Engineer: The site offers a strand whose backbone needs hydrogen-bond partners, flanked by a helix and a tail that mix greasy, polar and charged groups. How does a small protein satisfy all that? The target is immunity protein 50 of a polymorphic toxin system from Bacteroidota, and the binder is a 76-residue minibinder.

Target: MNEQVIGSINALLQRHQWCDFEIIEMKEDLRVGARTSFNPDYDFTIVFKSVFFVQCLSKWKTDTSVQAFSIPETAERKTINIQYGIEQGYTLFKIQPEDLNAPIYISSKHIILYQVTPAAQHNST

Starting binder: SLNIPGKIEVGLEVTDDGKLRFTMAFPSLEDVDKAIKILRQRAEDVLNPEQLKELDKALKEFKKSDKKEFIIDFPN

The predicted pose of the binder on its target:
Amino acid sequence: MNEQVIGSINALLQRHQWCDFEIIEMKEDLRVGARTSFNPDYDFTIVFKSVFFVQCLSKWKTDTSVQAFSIPETAERKTINIQYGIEQGYTLFKIQPEDLNAPIYISSKHIILYQVTPAAQHNST
Amino acid sequence: SLNIPGKIEVGLEVTDDGKLRFTMAFPSLEDVDKAIKILRQRAEDVLNPEQLKELDKALKEFKKSDKKEFIIDFPN
């Protein structure tokens, strides 16, 4: 099921020529915003619910032609979980920034994709 | 899922019990068709044809309800 959300994120990325991410907020949850244009509004956001571990850039670029978001294979997942003392019951997520060797790792209970779009009609200013 | 003024928001998540959850919220009933289109596009990434048929039935009933928030879960 987490793989399905990851698959949808990657599919959404592939519809755009580029996508820039930044951390919006980190409290109990980690909120990450995505822009696919020069518009300052985010086009979508990703929320890592009940986050336990974060090794993340504050901002990064994404190659939208690859599977930038993934859930690591069992061996990598165990290595990272042991290295950082990540408790059972969390899912480890991996994000690969464009033009960098070091991946982002986030461990949380859940992941949510929000697609955010302007409403069709608004009154004038 | 936050109620963002002036925005349509469509969410996709996995619930605590492992179900796939779709949500949408919008500020006005005038936004309902656009919100449904966006939700349906996200659902096409992950749902099989039988699940899409169930979703479409639920969306038709939702549209009749005049509500501005929608949630549906699909089993593992």

Analyst: All structures and binding outcomes here are computed predictions, not measurements. At the start, the binder's first strand pairs with the target's last, through backbone hydrogen bonds from binder Gly6, Ile8, Val10 and Leu12 to target Ala119, Thr117, Gln115 and Leu113. Edits are always in the binder, and each mutant is compared with the parent sequence, the best design so far.

Engineer: Take L20N with R42H. Strand residue Leu20 grazes the target's N-terminus, while helical Arg42 hydrogen-bonds to target Gln115 near the like-charged target Arg15. Is binding preserved, improved or reduced?

Analyst: Reduced, the predictions say, so the parent stays. Asn20 hydrogen-bonds to target Gln4 and His42 keeps the Gln115 bond, but binder Asp45 loses target Ser8. Burying a polar group in place of leucine may cost more than the new bond returns.

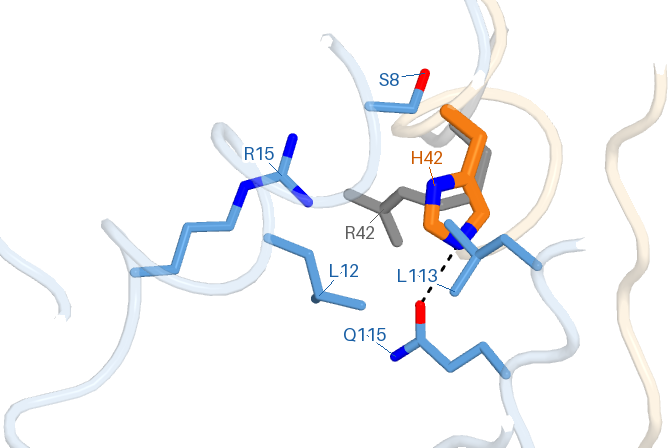
R42H near target Arg15 and Gln115, with the old side chain gray, the new one orange and target residues blue. These views use one predicted model apiece and draw its polar contacts as dashes; the description keeps to bonds found in a majority of the models.

Engineer: Are K7V, E13I, L20V and R42H likely to be harmful? In the first strand, Lys7 forms a salt bridge with target Asp41 and lies against target Val116, and Glu13 rests on target Ile112.

Analyst: Yes, likely very harmful, and no reliable bound arrangement emerges. Valine cannot replace the salt bridge, though any of these edits could be responsible.

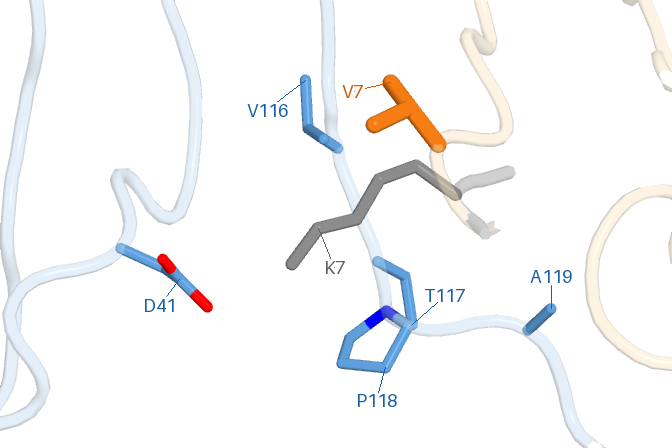
K7V laid onto the parent's pose, near target Asp41 and Val116.

Engineer: Strand residue Glu9 lies against target Tyr114, and loop residue Asp16 hydrogen-bonds to target His110. What would you anticipate from E9R with D16E?

Analyst: A steep predicted decline, with no trustworthy pose. Reversing the charge at 9 or overreaching the histidine at 16 could each disturb the strand's placement.

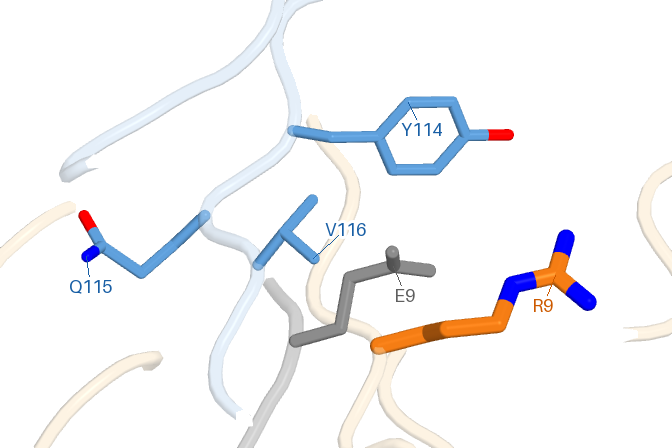
E9R beside target Tyr114, Gln115 and Val116.

Engineer: Is K7Y with F26Y an upgrade? Lys7 has that salt bridge to target Asp41, and Phe26, in a loop, has no lasting target contact.

Analyst: Yes, a predicted upgrade, and it becomes the parent sequence. Tyr7 hydrogen-bonds to Asp41 and spreads its ring over target Val116, Thr117 and Pro118. Keeping a polar partner while covering more surface plausibly explains the gain. Tyr26 stays off the target, though an indirect contribution is possible.

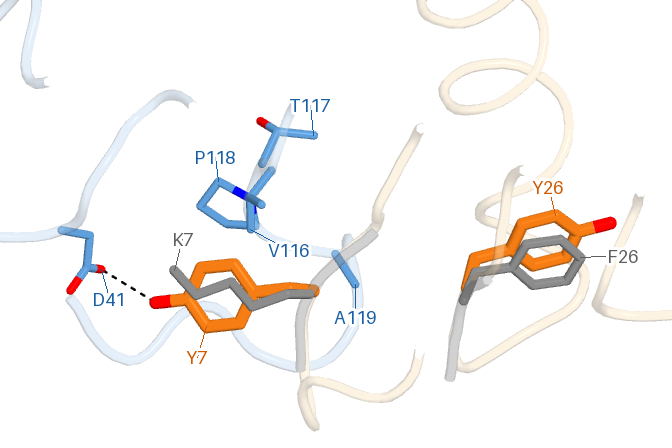
K7Y and F26Y, with target Asp41 and Val116 through Ala119.

Engineer: Report the expected outcome of L20A with R42I. Leu20 now leans on target Gln4, and Arg42 still bonds to target Gln115.

Analyst: Likely much impaired relative to the parent. Ala20 touches target Met1 instead, Ile42 only brushes target Ser8 and Gln115, and binder Asp45 loses its bond to Ser8. Both replacements may be too short to fill the space.

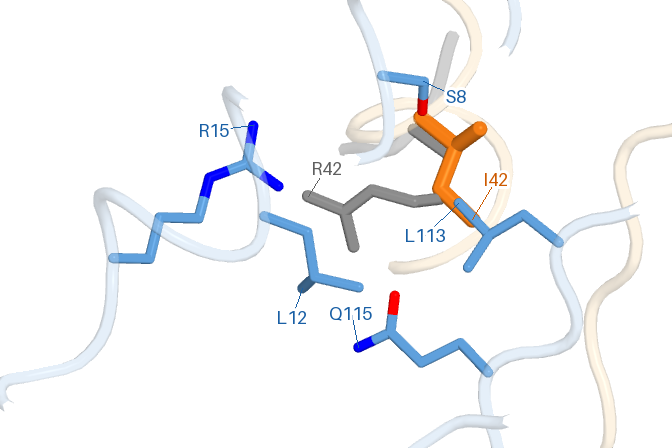
R42I among target Ser8, Arg15 and Gln115.

Engineer: Next are E9L and D45W. Glu9 touches target Tyr114, and helical Asp45 bonds to target Ser8 and pairs with target Arg15. Is binding preserved, improved or reduced?

Analyst: Greatly reduced in the prediction. Leu9 still meets Tyr114, and Trp45 covers target Ser8, Ala11 and Arg15, but the hydrogen bond and salt bridge disappear. Bulk seems a poor substitute for a countercharge, although E9L may share the blame.

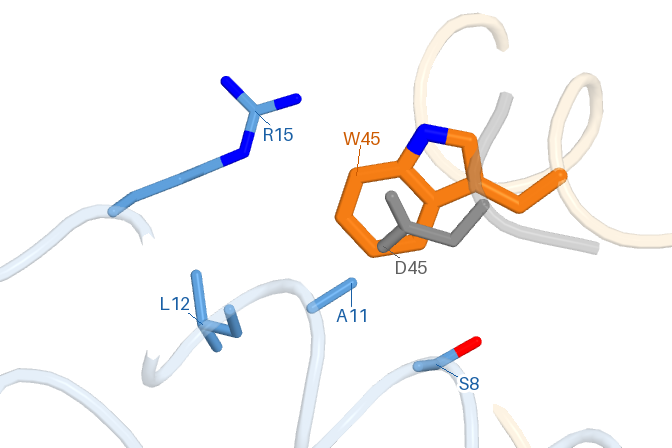
D45W against target Ser8, Ala11 and Arg15.

Engineer: Is E30Q with N76Q likely to hurt? Helical Glu30 rests on target Ala120 and Gln121, and the terminal Asn76 on target Met1.

Analyst: Yes, likely severely. The complex has no dependable pose, and the old contacts do not explain why such mild substitutions cost so much.

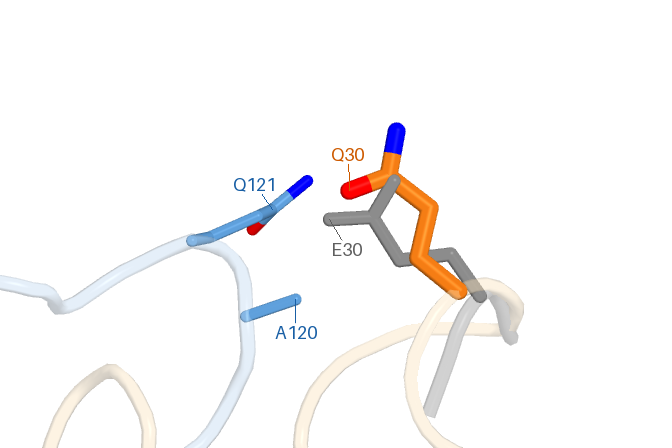
E30Q laid onto the parent's pose, beside target Ala120 and Gln121.

Engineer: What would you anticipate from G11Y with E30R? Gly11, midway along the paired strand, skims target Leu113 and Tyr114, while Glu30 meets the target's tail.

Analyst: A large predicted decline, without a credible bound structure. A ring may not fit where glycine sits, but the charge reversal at 30 clouds that reading.

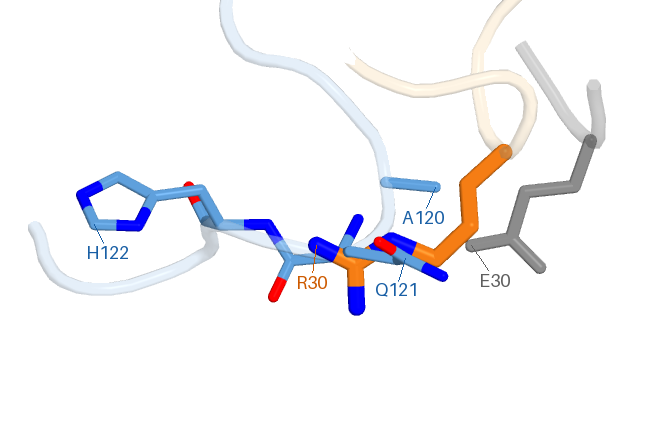
E30R laid onto the parent's pose, near target Ala120, Gln121 and His122.

Engineer: Is L20I with P49K an upgrade? Leu20 contacts target Gln4, and Pro49, in the second helix, has no stable target partner.

Analyst: No, a major predicted downgrade, and the pose is uncertain. Altered branching at 20 or the missing proline might affect the binder's own fold, but the contacts cannot say.

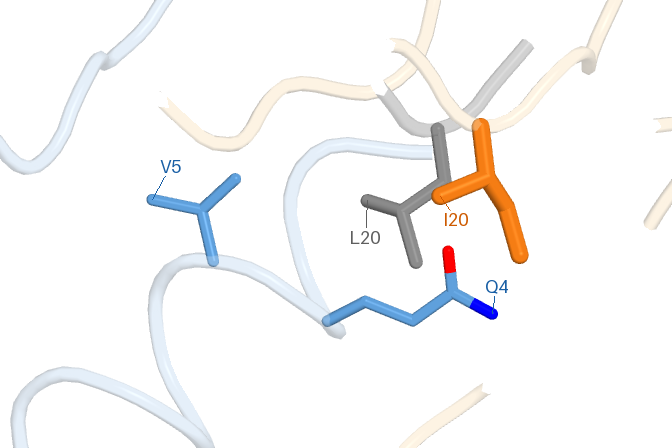
L20I near target Gln4 and Val5.

Engineer: Report the expected outcome of V10I, E30M, V46T and N76G. Val10 pairs by backbone with target Gln115, Glu30 meets the target's tail, helical Val46 touches target Gln4, and Asn76 touches target Met1.

Analyst: Likely far weaker than the parent, with no convincing pose. Isoleucine can make the same backbone bonds, so crowding, or lost packing at the other sites, is a likelier cause.

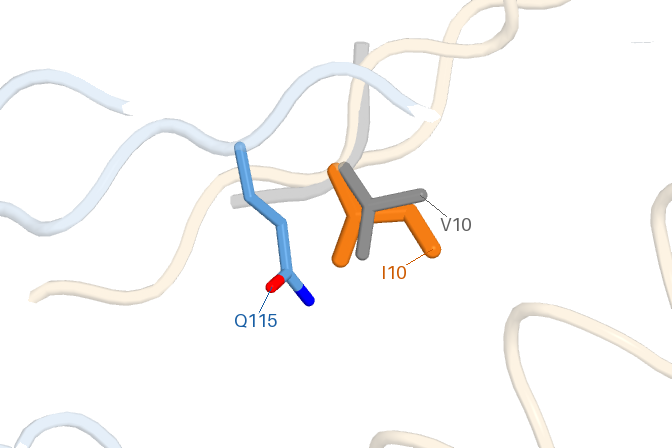
V10I opposite target Gln115.

Engineer: Consider S1T, G18A, E30K and R42E. Ser1 grazes target Arg31 and Tyr114, Gly18 grazes target Met1, and Glu30 and Arg42 have their usual partners. Is binding preserved, improved or reduced?

Analyst: Predicted binding is reduced. Thr1 settles on Tyr114, Ala18 changes little, Lys30 shifts to target His122, and Glu42 bonds to target Gln115. Binder Asp45 loses target Ser8. Removing the positive charge near target Arg15 is evidently not enough in this combination.

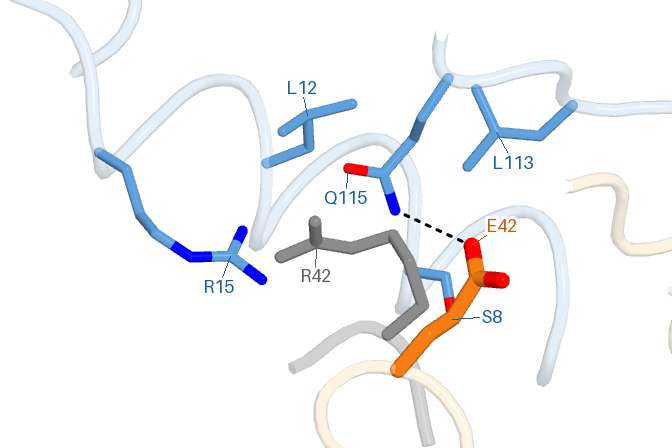
R42E near target Ser8, Arg15 and Gln115.

Engineer: Are D17K, R42M and D45E likely to be harmful? Loop residue Asp17 is off the interface, Arg42 bonds to target Gln115, and Asp45 holds target Ser8 and Arg15.

Analyst: No, likely neutral, and the parent is retained. Lys17 stays clear, Met42 lies against target Leu113 and Gln115, and Glu45 keeps the salt bridge but leaves Ser8. New packing and relief from repulsion may offset the lost hydrogen bonds.

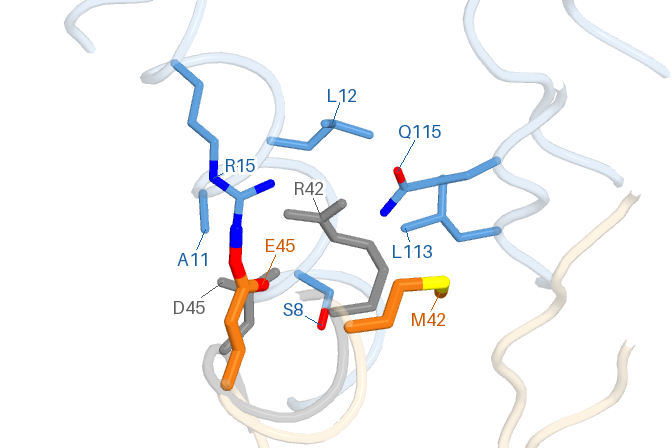
R42M and D45E facing target Ser8, Arg15, Leu113 and Gln115.

Engineer: What would you anticipate from G6A, E9L, K34Y and V46Y? Gly6 bonds by backbone to target Ala119, Glu9 touches target Tyr114, helical Lys34 skims target Thr117 and Pro118, and Val46 touches target Gln4.

Analyst: A sharp predicted decline, with no settled pose. The loop may need glycine's flexibility, or the added rings may crowd the interface.

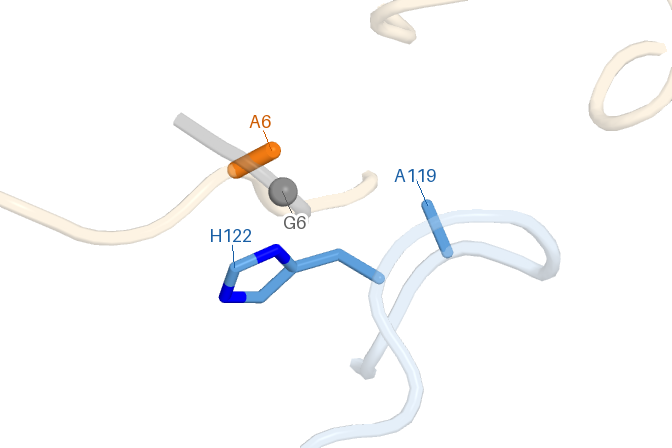
G6A laid onto the parent's pose, near target Ala119 and His122.

Engineer: Is the set N3L, E30Q, R42M and D45E an upgrade? Loop residue Asn3 has no regular partner, Glu30 meets target Ala120 and Gln121, Arg42 bonds to target Gln115, and Asp45 holds target Ser8 and Arg15.

Analyst: Yes, a predicted upgrade, and all four enter the parent sequence. Leu3 nestles against target Arg31 and Tyr114, while binder Glu9 shifts from Tyr114 to target Val116. Gln30 touches Ala120, Met42 touches Gln115, and Glu45 pairs with Arg15. Since those last two edits were part of a neutral mutant, leucine's new nonpolar contact is an attractive explanation, but it is not isolated.

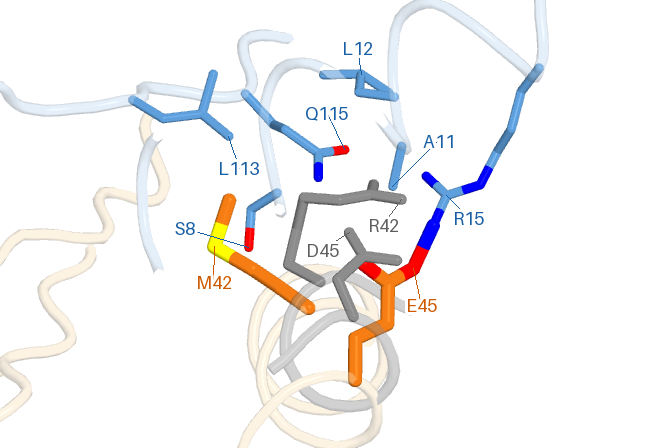
R42M and D45E with target Ala11, Arg15, Leu113 and Gln115.

Engineer: Report the expected outcome of L3F, E9Q, E13D and I38V. Leu3 sits on target Arg31 and Tyr114, Glu9 on target Val116, Glu13 on target Ile112, and helical Ile38 on target Thr117.

Analyst: Likely heavily impaired relative to the parent. Phe3 finds no lasting contact, Gln9 moves to Tyr114 and Val38 to target Gln115. Asp13 gains a bond to target His110, but binder Asp16 loses its own. The ring at 3 may not fit where leucine does, and the new bond merely replaces an old one.

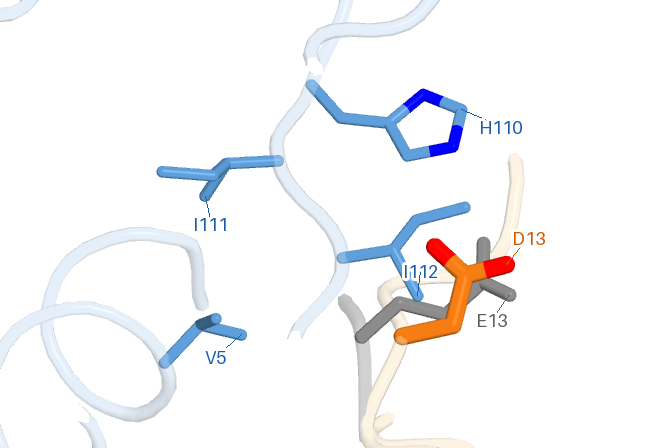
E13D near target His110 and Ile112.

Engineer: Now I8R, L12V, D31F and E45D. Ile8 and Leu12 pair with the target strand, Ile8 and helical Asp31 touch target Ala119, Asp31 bonds to the backbone of target Ala120, and Glu45 pairs with target Arg15. Is binding preserved, improved or reduced?

Analyst: Strongly reduced in the prediction, and no pose is reliable. Arginine puts charge in a packed spot and phenylalanine cannot make aspartate's hydrogen bond, so either could contribute.

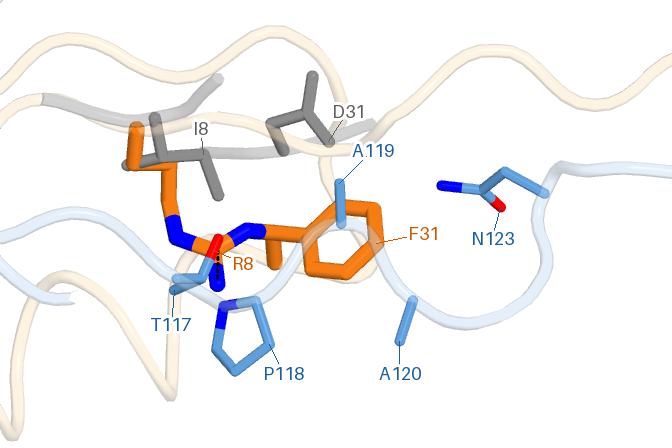
I8R and D31F laid onto the parent's pose, near target Thr117, Ala119 and Ala120.

Engineer: Are I36M, I72V and N76Q likely to be harmful? Helical Ile36 and third-strand Ile72 lie away from the target, and Asn76 now hydrogen-bonds to target Gln4.

Analyst: No, likely beneficial, and this becomes the parent sequence. Met36 and Val72 remain off the interface, and Gln76 only brushes target Met1 and Gln4. The contacts do not explain the gain, though better internal packing might. E30Q and N76Q, which fared badly together earlier, are now both present, so their surroundings seem to matter.

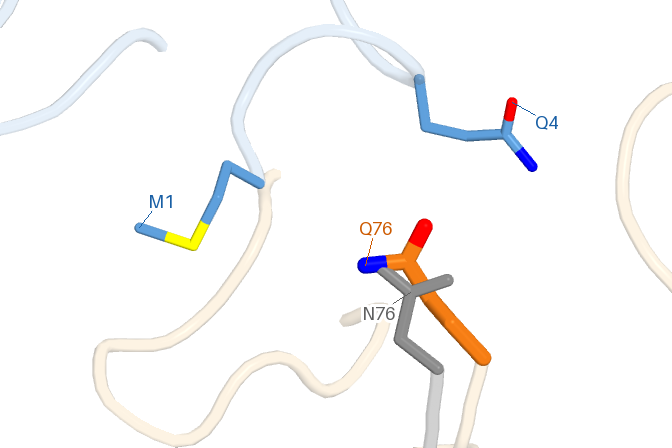
N76Q beside target Met1 and Gln4.

Engineer: What would you anticipate from P5H, K34F, M42L and Q76N? Loop residue Pro5 grazes target His122, Lys34 rests on target Thr117, Met42 on target Gln115, and Gln76 skims the target's N-terminus.

Analyst: A deep predicted decline, with the placement unresolved. Branched leucine may fit less well than flexible methionine, but losing the proline or adding a ring at 34 could matter as much.

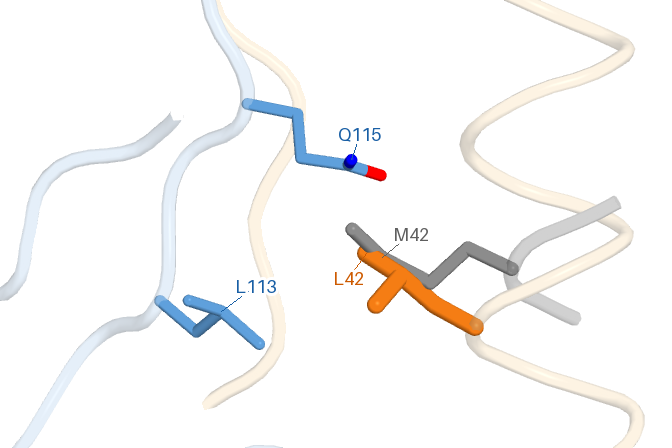
M42L near target Leu113 and Gln115.

Engineer: Is the set V10Y, L12V and L20N an upgrade? Val10 and Leu12 pair by backbone with target Gln115 and Leu113, and Leu20 touches target Gln4.

Analyst: No, a severe predicted downgrade, lacking a believable pose. Resizing these side chains probably disturbs the packing that supports the paired strand, and Asn20 also removes a nonpolar group.

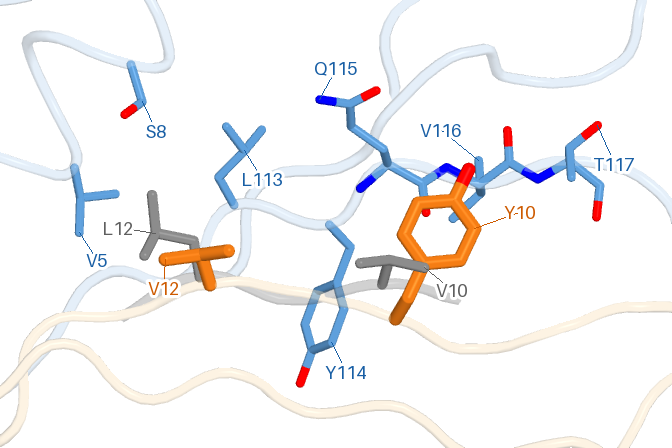
L12V and V10Y laid onto the parent's pose, along target Leu113 through Thr117.

Engineer: Which design comes out best overall?

Analyst: The one carrying N3L, K7Y, F26Y, E30Q, I36M, R42M, D45E, I72V and N76Q. Its modelled interface is confident, and it is predicted to bind far better than the start.

Best design: SLLIPGYIEVGLEVTDDGKLRFTMAYPSLQDVDKAMKILRQMAEEVLNPEQLKELDKALKEFKKSDKKEFIVDFPQ

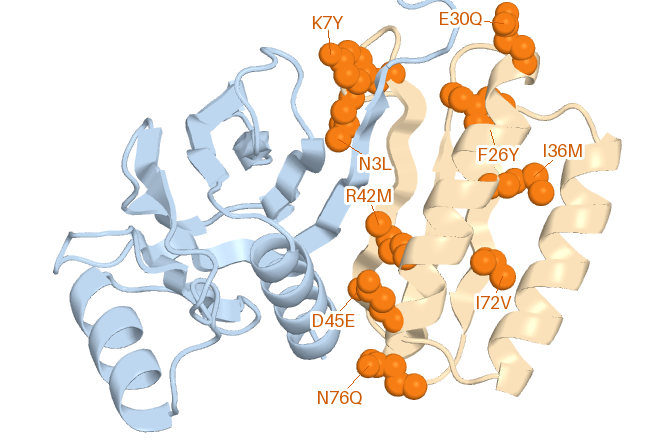
The whole final complex, with the target pale blue, the binder pale orange and side chains that differ from the start as orange spheres.

Engineer: So what does this target want from a binder?

Analyst: The predictions favor an intact paired strand, with binder Gly6, Ile8, Val10 and Leu12 bonding to the target's backbone. Around it they favor tyrosine at 7, to reach target Asp41 and cover target Val116 through Pro118, and leucine at 3 against target Arg31 and Tyr114. Binder Asp16 and Asp31 supply hydrogen bonds to target His110 and Ala120, and binder Leu20 rests on target Gln4. On the helix, they favor an acid at 45 facing target Arg15, with flexible methionine at 42 accepted alongside Glu45.

They disfavor resizing the paired strand's nonpolar residues, replacing Leu20, putting branched side chains at 42, and trading the acids at 31 or 45 for rings. Every mutant combines edits, so these preferences are inferences about each position.